# Mutating a nanobody against ribosomal RNA small subunit methyltransferase D

The target was ribosomal RNA small subunit methyltransferase D from Alphaproteobacteria.

Target sequence: MVSIIGGKNKKTKIEVPKELVRPTSSKKRESIFSILESTSLKNNNNIYKDQFFLDLFAGTGALGLEAISRGAKFCYFFESSEKVINILKNNCIKICKNNNFQIIKEDLNKSNFSIIINSISVIFIDPPYEMNVIANILKSLLKNNLISKKTIIVAECEINTVIEVPTCLNVFNEKFYGKTKILFIKKTN

Starting nanobody, numbered sequentially rather than by an antibody scheme: QLQLVETGGGLVKPGGSLRLSCVVSGFTFKNAIMAWVRQAPGKELEWVSSIFPELGVTYYEDSVKGRFTISTDNAKNTLYLQMSSLKPEDTAVYYCARYDIIGPGRIYWGQGTQVTVSS

Structure prediction before any mutation:
Amino acid sequence: MVSIIGGKNKKTKIEVPKELVRPTSSKKRESIFSILESTSLKNNNNIYKDQFFLDLFAGTGALGLEAISRGAKFCYFFESSEKVINILKNNCIKICKNNNFQIIKEDLNKSNFSIIINSISVIFIDPPYEMNVIANILKSLLKNNLISKKTIIVAECEINTVIEVPTCLNVFNEKFYGKTKILFIKKTN
Amino acid sequence: QLQLVETGGGLVKPGGSLRLSCVVSGFTFKNAIMAWVRQAPGKELEWVSSIFPELGVTYYEDSVKGRFTISTDNAKNTLYLQMSSLKPEDTAVYYCARYDIIGPGRIYWGQGTQVTVSS
């Protein structure tokens, strides 16, 4: 069980699938959202109000559901595991209103993201650590026009992983948490 | 083949009550949000109420809270809307809708049933 940290669902417990050994810690989530909110203030943007979020390796939905709790309009949750999807569904129902989420059961390597018709405020990329797929996912997001100038990408990987970020994207912040790091990425000008 | 068939509409005086029904065939309520959506003459579609049938969690638009009750009978694959204290502004065609929680987000609609609240 993990807890929502902020927003109207603060302290609400969500279920963690048994196969997820190390869900994103509350310290990590608190830091991620603090940085996102600080960046938003610098740019005179509200990352939540009327904004859409994308959680590409949703797992429990902890990142996307935290955004919903803090006021995001909608979150798309990508998850390919049927066992994990049932847990994700129950967590979404507990936190979300009737129409502010969609679970998408797709292999990200085959997705063209055609159902996503809104501009995206924040994209979470938190794959299993044995999957070195972040660079390919960034390329797919660009190919499918999911990254605008206001879009922030939050990617988690092992501390020693080298990610070849496409030249039209820029890592503007990086945080370290023991054996992992979190990259904050946006479109370059 | 999925079908959603609404019944129970009609003419009612202000302050009156109606119960709308929607029989769903071809699908179960698993992985679904069931909803009532209405369209008043010359207006856009307006969401009224939703339910997650698997968990019984309900939501209401502010103007209908306390007057309308959404429910399901999962054994009969039937969605209900109990409407009370009806007002002239509740006059609309009421549609039953099914939203897939998992997948590409398909929405399935019934044909609608007319509710008229008039003196």
């Amino acid at each position: 069980m993990v807890s929502i940290i902020g927003g109207k669902n603060k302290k609400t417990k969500i279920e963690v699938p048994k196969e997820l050994v190390r869900p994103t810690s509350s310290k990590k989530r608190e830091s991620i959202f603090s940085i996102l909110e600080s960046t938003s203030l610098k740019n005179n943007n509200n990352i939540y109000k009327d904004q859409f979020f994308l959680d590409l390796f949703a797992g429990t939905g902890a990142l996307g559901l935290e955004a919903i709790s803090r006021g995001a309009k909608f979150c798309y949750f990508f998850e390919s595991s049927e066992k994990v999807i049932n847990i994700l569904k129950n967590n979404c129902i507990k936190i979300c209103k009737n129409n502010n989420f969609q679970i998408i059961k797709e292999d990200l390597n085959k997705s063209n993201f055609s159902i996503i018709i809104n501009s995206i405020s924040v994209i979470f990329i938190d794959p299993p650590y044995e999957m070195n797929v972040i660079a390919n996912i960034l390329k797919s997001l660009l190919k499918n026009n999911l990254i605008s100038k206001k879009t922030i990408i939050v990617a988690e990987c092992e501390i020693n992983t080298v990610i070849e970020v496409p030249t039209c994207l820029n890592v503007f912040n990086e945080k370290f948490y023991g054996k992992t790091k979190i990259l904050f990425i946006k479109k370059t000008n | 083949q999925l079908q959603l068939v609404e019944t129970g509409g009609g003419l009612v005086k202000p302050g009156g009550s109606l119960r709308l029904s929607c029989v769903v065939s071809g699908f179960t309520f698993k992985n679904a949000i069931m909803a009532w959506v209405r369209q008043a003459p010359g207006k856009e579609l307006e969401w009224v109420s939703s339910i997650f049938p698997e968990l019984g969690v309900t939501y209401y638009e502010d103007s209908v809270k306390g007057r309308f009750t959404i429910s399901t009978d999962n054994a009969k694959n039937t969605l209900y809307l109990q409407m009370s204290s009806l007002k002239p502004e509740d006059t609309a065609v009421y549609y039953c809708a099914r939203y897939d929680i998992i997948g590409p987000g398909r929405i399935y609609w019934g044909q609608g049933t007319q509710v008229t609240v008039s003196s």

All structures and binding effects described here were computed, not measured in an experiment.

## 1. N31Q/S50Y/G103D

N31Q/S50Y/G103D scored far below the starting design. Originally, the nanobody's Asn31 (CDR1) and Ser50 (CDR2) had no lasting contacts, while Gly103 (CDR3) grazed target Gln102 and Ile103. The mutant could not be placed reliably, so its contacts offered no explanation.

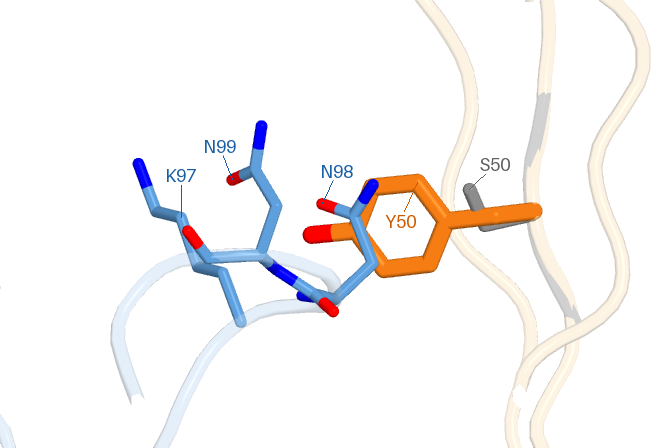
S50Y overlaid on the earlier pose, with the old side chain in gray, the new one in orange and target Lys97, Asn98 and Asn99 in blue. Each close-up shows one of several predicted models, with close polar atoms joined by dashes; a bond that most other predictions lack is treated as absent in the text.

## 2. N31D/V57A/I107T

N31D/V57A/I107T was predicted to strengthen binding and became the best design so far. The new Asp31 formed a salt bridge with target Lys89. Ala57 in CDR2 brushed target Ile93, and CDR3 position 107 remained out of contact.

Elsewhere, nanobody Ile33 settled against target Phe101 and framework Trp47 hydrogen-bonded to target Asn98, although nanobody Lys30 now sat near the similarly positive Lys89. The salt bridge may have helped, but no mutation was tested alone.

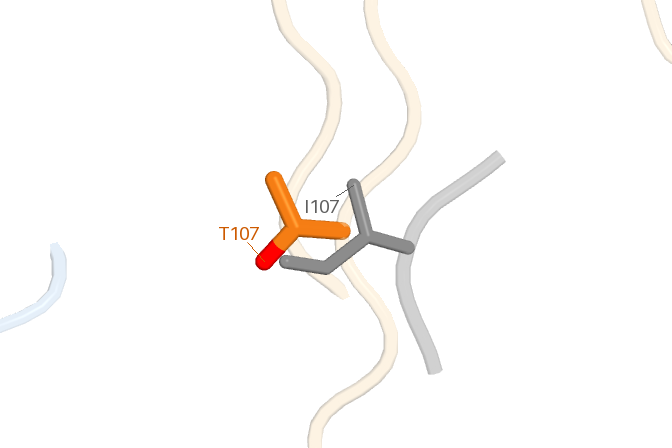
I107T, with no target residue near enough to draw.

## 3. Y59S/I102L/P104H

Predicted affinity decreased sharply with Y59S/I102L/P104H. In the best design so far, CDR2's Tyr59 lay against target Lys97 and hydrogen-bonded to the target backbone at Ile93. In CDR3, Ile102 rested on target Ile103, and Pro104 skimmed target Gln102 and Ile115. Serine probably lacked tyrosine's reach, but the mutant gave no dependable complex in which to check.

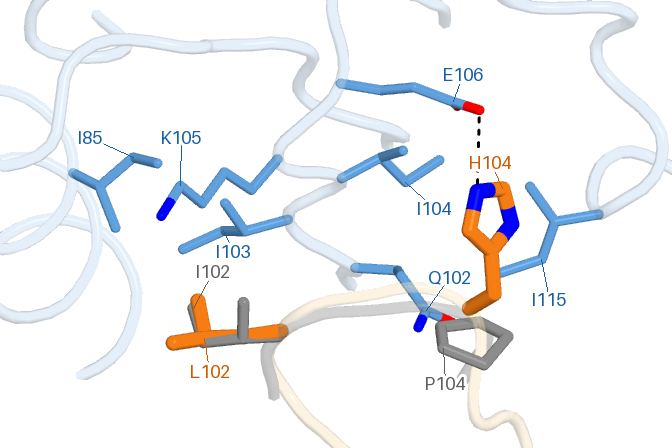
I102L/P104H near target Ile85, Gln102, Ile103 and Ile115.

## 4. S50Q/G103T

S50Q/G103T was expected to be a much weaker binder than mutant 2. There, nanobody Ser50 hydrogen-bonded to target Asn98, while the Gly103 backbone bonded to Gln102 and the Ile103 backbone in a target strand. Larger side chains could have crowded either spot, though the mutant's placement was too uncertain to tell.

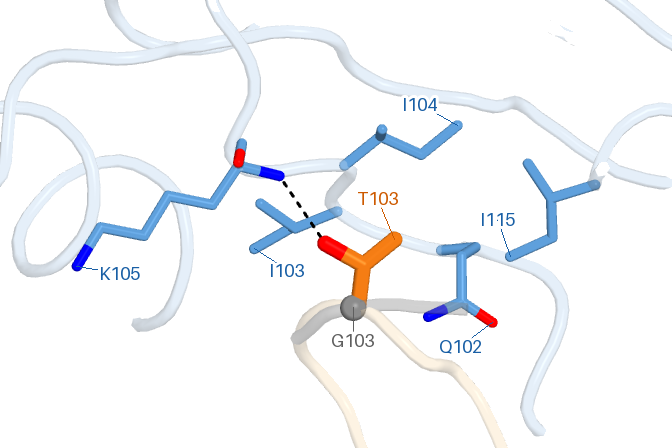
G103T beside target Gln102, Ile103, Ile104, Lys105 and Ile115.

## 5. Y99L/P104Y

The CDR3 pair Y99L/P104Y scored far below the best design so far. Leu99 leaned on target Asn99, as tyrosine had, and Tyr104 made fuller contact with target Ile115 than proline did. Nanobody Ile101, however, stopped packing against target Ile103. These shifts hardly explained so large a drop, although removing a rigid proline may have loosened the loop.

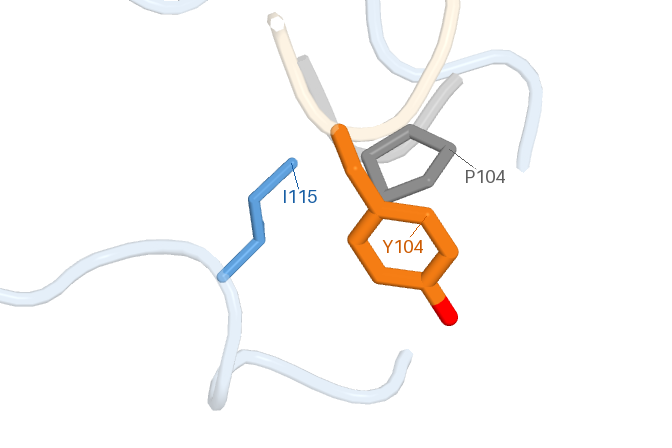
P104Y next to target Ile115.

## 6. D31N/P53D/Y99F

D31N/P53D/Y99F left predicted affinity essentially unchanged and was not kept. Asn31 replaced the salt bridge to target Lys89 with a hydrogen bond, CDR2 position 53 stayed out of contact, and Phe99 only grazed target Asn99. Nanobody Trp47 lost its hold on target Asn98, but nanobody Lys30 was no longer close to Lys89. Reduced charge repulsion might have offset the lost contacts.

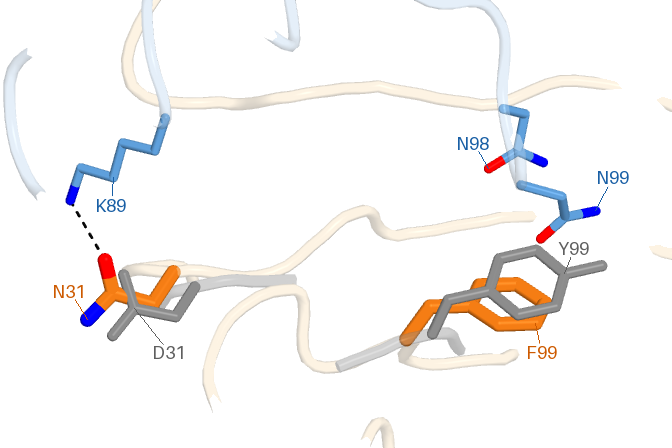
D31N/Y99F with target Lys89, Asn98 and Asn99.

## 7. Y59D

On its own, Y59D was predicted to weaken binding. Asp59 still touched target Lys97, but the hydrogen bond to the backbone of target Ile93 disappeared, along with nanobody Trp47's contacts to target Asn98. Aspartate is short and normally cannot donate a side-chain hydrogen bond, which suggested that this position needed a longer donor.

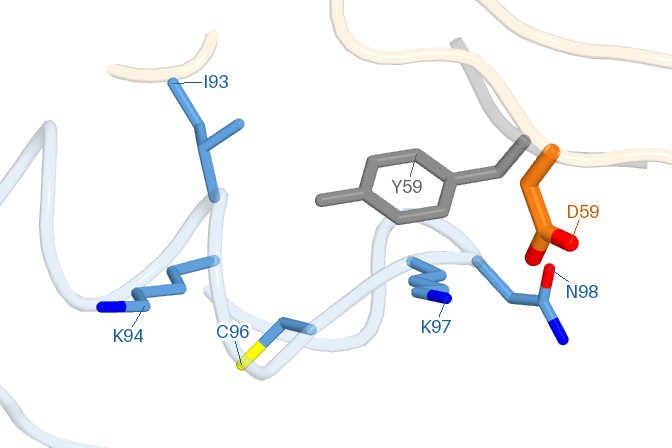
Y59D beside target Ile93, Lys94, Cys96, Lys97 and Asn98.

## 8. S50R/Y99R/G105R

S50R/Y99R/G105R scored below mutant 2, still the best design so far. Arg99 kept tyrosine's contact with target Asn99 and added hydrogen bonds to the target's Asn99, Gln102 and Phe101 backbone. Arg105 lay against target Phe74 and Gln102, where glycine had only brushed the latter.

Arg50, however, exchanged serine's hydrogen bond to target Asn98 for packing against Asn99. Nanobody Trp47 also lost target Asn98, and nanobody Ile33 lost target Phe101. Those losses may have outweighed the gains in CDR3.

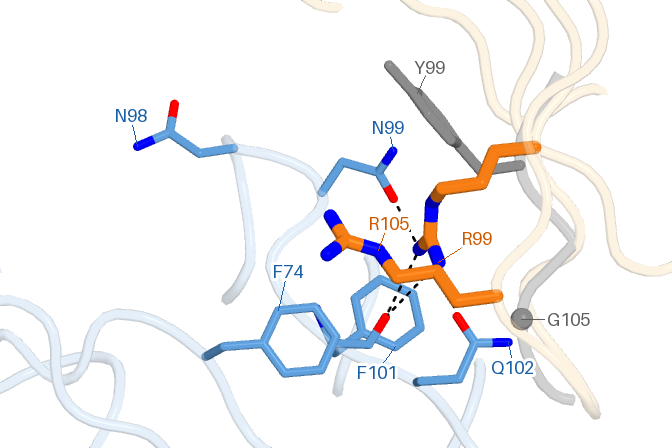
Y99R/G105R with target Phe74, Asn98, Asn99, Phe101 and Gln102.

## 9. I33L/E54L

With I33L/E54L, the nanobody was predicted to bind more weakly. Ile33 had touched target Asn99 and Phe101, whereas Leu33 touched Asn98 and Asn99. In CDR2, Leu54 gave up glutamate's salt bridge to target Lys89 and found no new partner. Nanobody Trp47's hydrogen bond and Leu55's contact with target Asn90 also went. Removing an acid beside a lysine was a plausible cause, though not an isolated one.

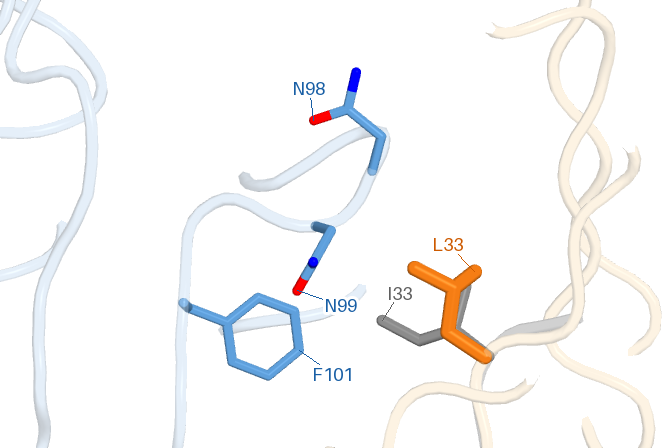
I33L near target Asn98, Asn99 and Phe101.

## 10. G103Y

The single mutation G103Y caused a large decrease in predicted affinity. Glycine's backbone hydrogen bonds to target Gln102 and Ile103 vanished, leaving tyrosine in only glancing contact with those residues and target Ile115. Having no side chain probably let glycine adopt the shape and close approach needed to pair with the target strand.

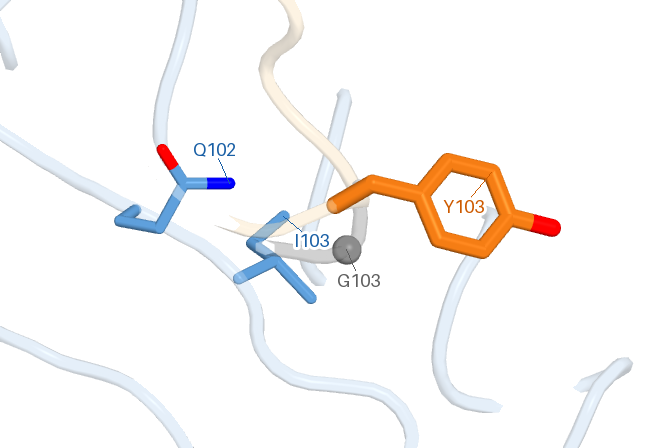
G103Y beside target Gln102 and Ile103.

## 11. S50M/E54R

S50M/E54R was predicted to bind far more weakly than the best design so far. Methionine removed the hydroxyl that bonded to target Asn98, and arginine reversed the charge that paired with target Lys89. Either could have been costly, but no trustworthy binding geometry emerged to show how.

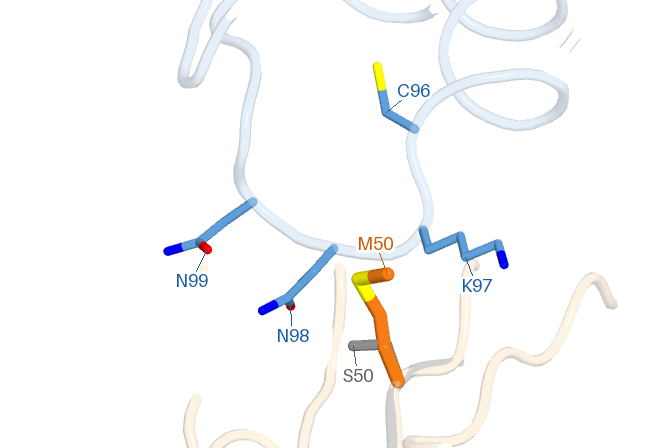
S50M overlaid on the earlier pose, near target Cys96, Lys97, Asn98 and Asn99.

## 12. I102V

Predicted affinity decreased with I102V. Valine, one carbon smaller, kept the contact with target Ile103 and added one with target Lys89, but neighboring nanobody Ile101 no longer packed against Ile103. The fuller isoleucine side chain may have supported a better fit along this hydrophobic stretch.

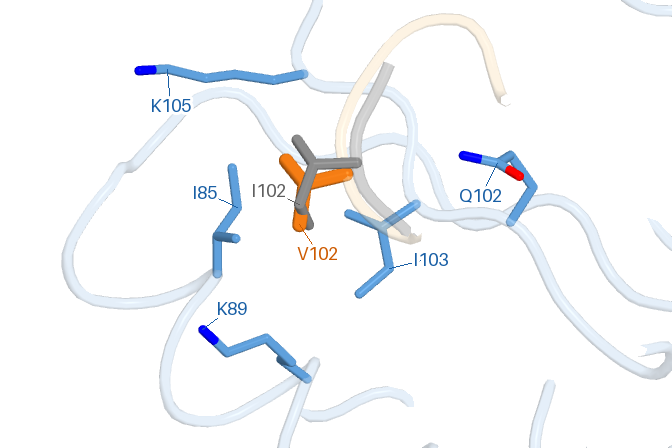
I102V among target Ile85, Lys89, Gln102, Ile103 and Lys105.

## 13. Y99R

Y99R alone scored above mutant 2 and was carried forward in the new best design so far. Tyrosine had simply rested on target Asn99, whereas arginine hydrogen-bonded to the target's Asn99, Gln102 and Phe101 backbone. Nanobody Ile101 shifted its packing from target Ile103 to Ile93, and nanobody Ile33 left target Phe101.

Arginine's long, donor-rich side chain appeared well suited to these amide and backbone oxygens. This also suggested that mutant 8 had suffered from one or both of its other mutations.

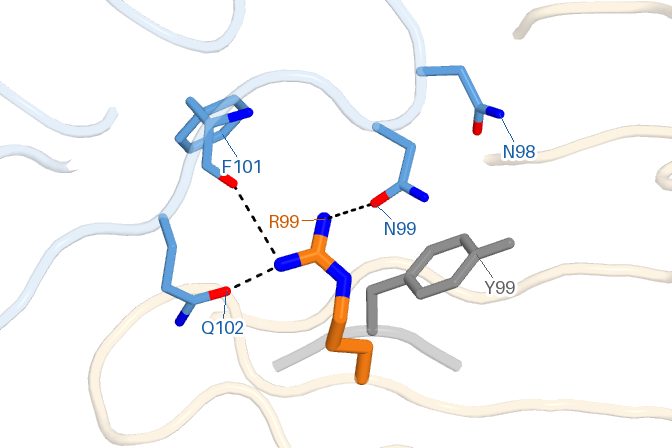
Y99R with target Asn98, Asn99, Phe101 and Gln102.

## 14. I101V/G103Y

I101V/G103Y was expected to be a weaker binder than mutant 13. Val101 preserved isoleucine's backbone hydrogen bonds and its packing against target Lys89 and Phe101, but no longer reached target Ile93. Tyr103 kept the backbone bond to target Gln102 this time, yet again lost the one to target Ile103. New packing by Tyr103 on target Lys105 and by nanobody Pro104 on target Ile115 apparently did not compensate.

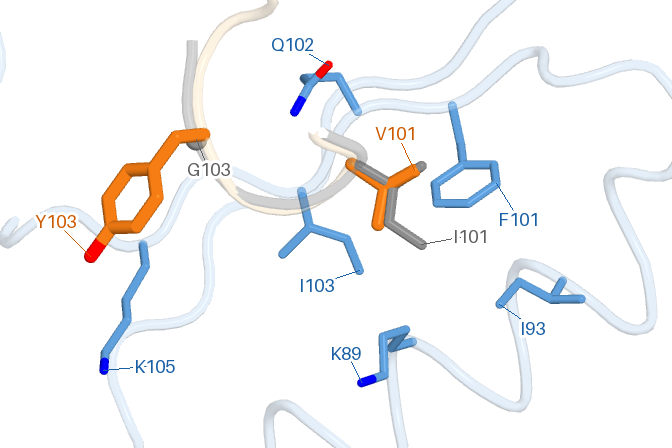
I101V/G103Y near target Lys89, Ile93, Phe101, Gln102, Ile103 and Lys105.

## 15. K30A/F52P

K30A/F52P was predicted to weaken binding. Ala30 removed a positive charge near target Lys89, in principle a benefit. But CDR2's Phe52 had covered the target's hydrophobic Ile93 and Phe101, and proline touched Asn99 instead. Nanobody Leu55 and Tyr59 also lost their contacts with Ile93. Despite new contacts around target Asn99 and Phe101, losing the aromatic ring seemed the likelier cause.

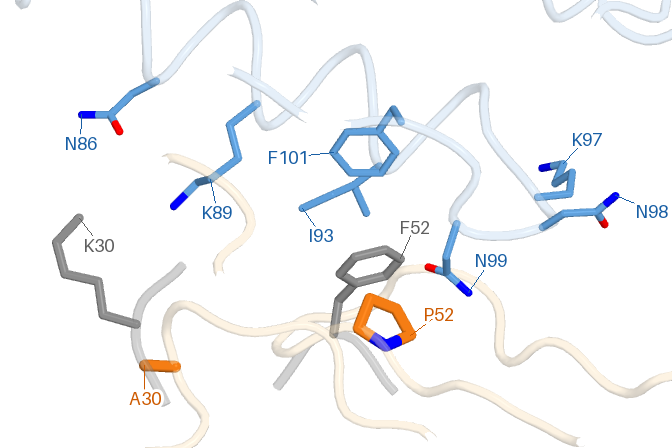
K30A/F52P with target Lys89, Ile93, Asn99 and Phe101 and their neighbors.

## 16. I33V/Y59R

I33V/Y59R was predicted to bind more tightly than mutant 13, and both mutations were kept. Val33 lightly touched target Asn98, where isoleucine had no stable contact. Arg59 gave up tyrosine's packing against target Lys97 but hydrogen-bonded to the target backbone at Cys96 as well as Ile93, consistent with a preference for a long donor.

Nanobody Ser50 and Phe52 now packed against target Asn98, and nanobody Arg99 traded its bond to target Asn99 for one to the Asn98 backbone. Either mutation could have contributed to the gain.

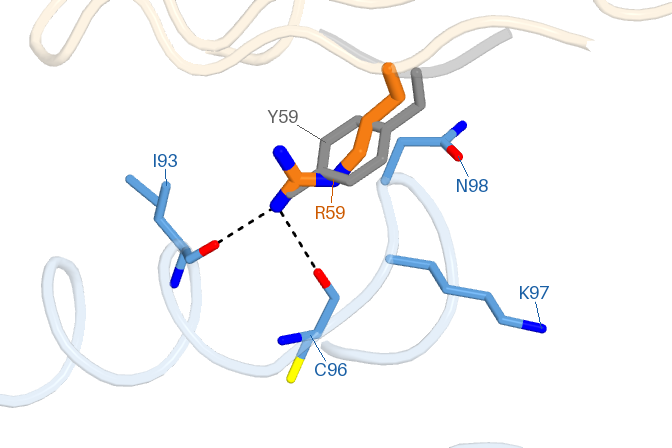
Y59R beside target Ile93, Cys96, Lys97 and Asn98.

## The resulting design

Mutant 16 was the best overall. It carried N31D/I33V/V57A/Y59R/Y99R/I107T, scored far above the starting nanobody and had a confidently predicted interface.

Final sequence: QLQLVETGGGLVKPGGSLRLSCVVSGFTFKDAVMAWVRQAPGKELEWVSSIFPELGATRYEDSVKGRFTISTDNAKNTLYLQMSSLKPEDTAVYYCARRDIIGPGRTYWGQGTQVTVSS

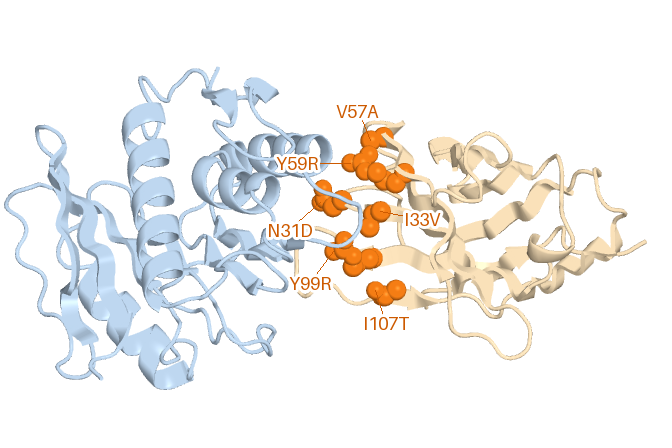
The final complex, with the target in pale blue, the nanobody in pale orange and the mutated side chains as orange spheres.

## What this target wanted from a binder

The predictions favored a CDR3 whose backbone, through Asp100, Ile101 and Gly103, bonded to the target strand at Gln102 and Ile103. Around it, they favored substantial hydrophobic side chains: nanobody Phe52, Leu55 and Ile101 on target Ile93, and nanobody Ile102 on target Ile85 and Ile103.

At the polar positions, they favored long hydrogen-bond donors at nanobody positions 99 and 59, with the cleanest evidence for Arg99. The best design also kept a small Ser50 beside target Asn98 and placed acidic Asp31 and Glu54 against target Lys89, although Asn31 was tolerated in one combination.

The predictions argued against replacing nanobody Gly103, trimming Ile102 or putting aspartate at position 59. Enlarging Ser50, removing the acid at 54 and replacing Phe52, Ile101 or Pro104 also accompanied weaker predicted binding, but those changes were tested only alongside other mutations.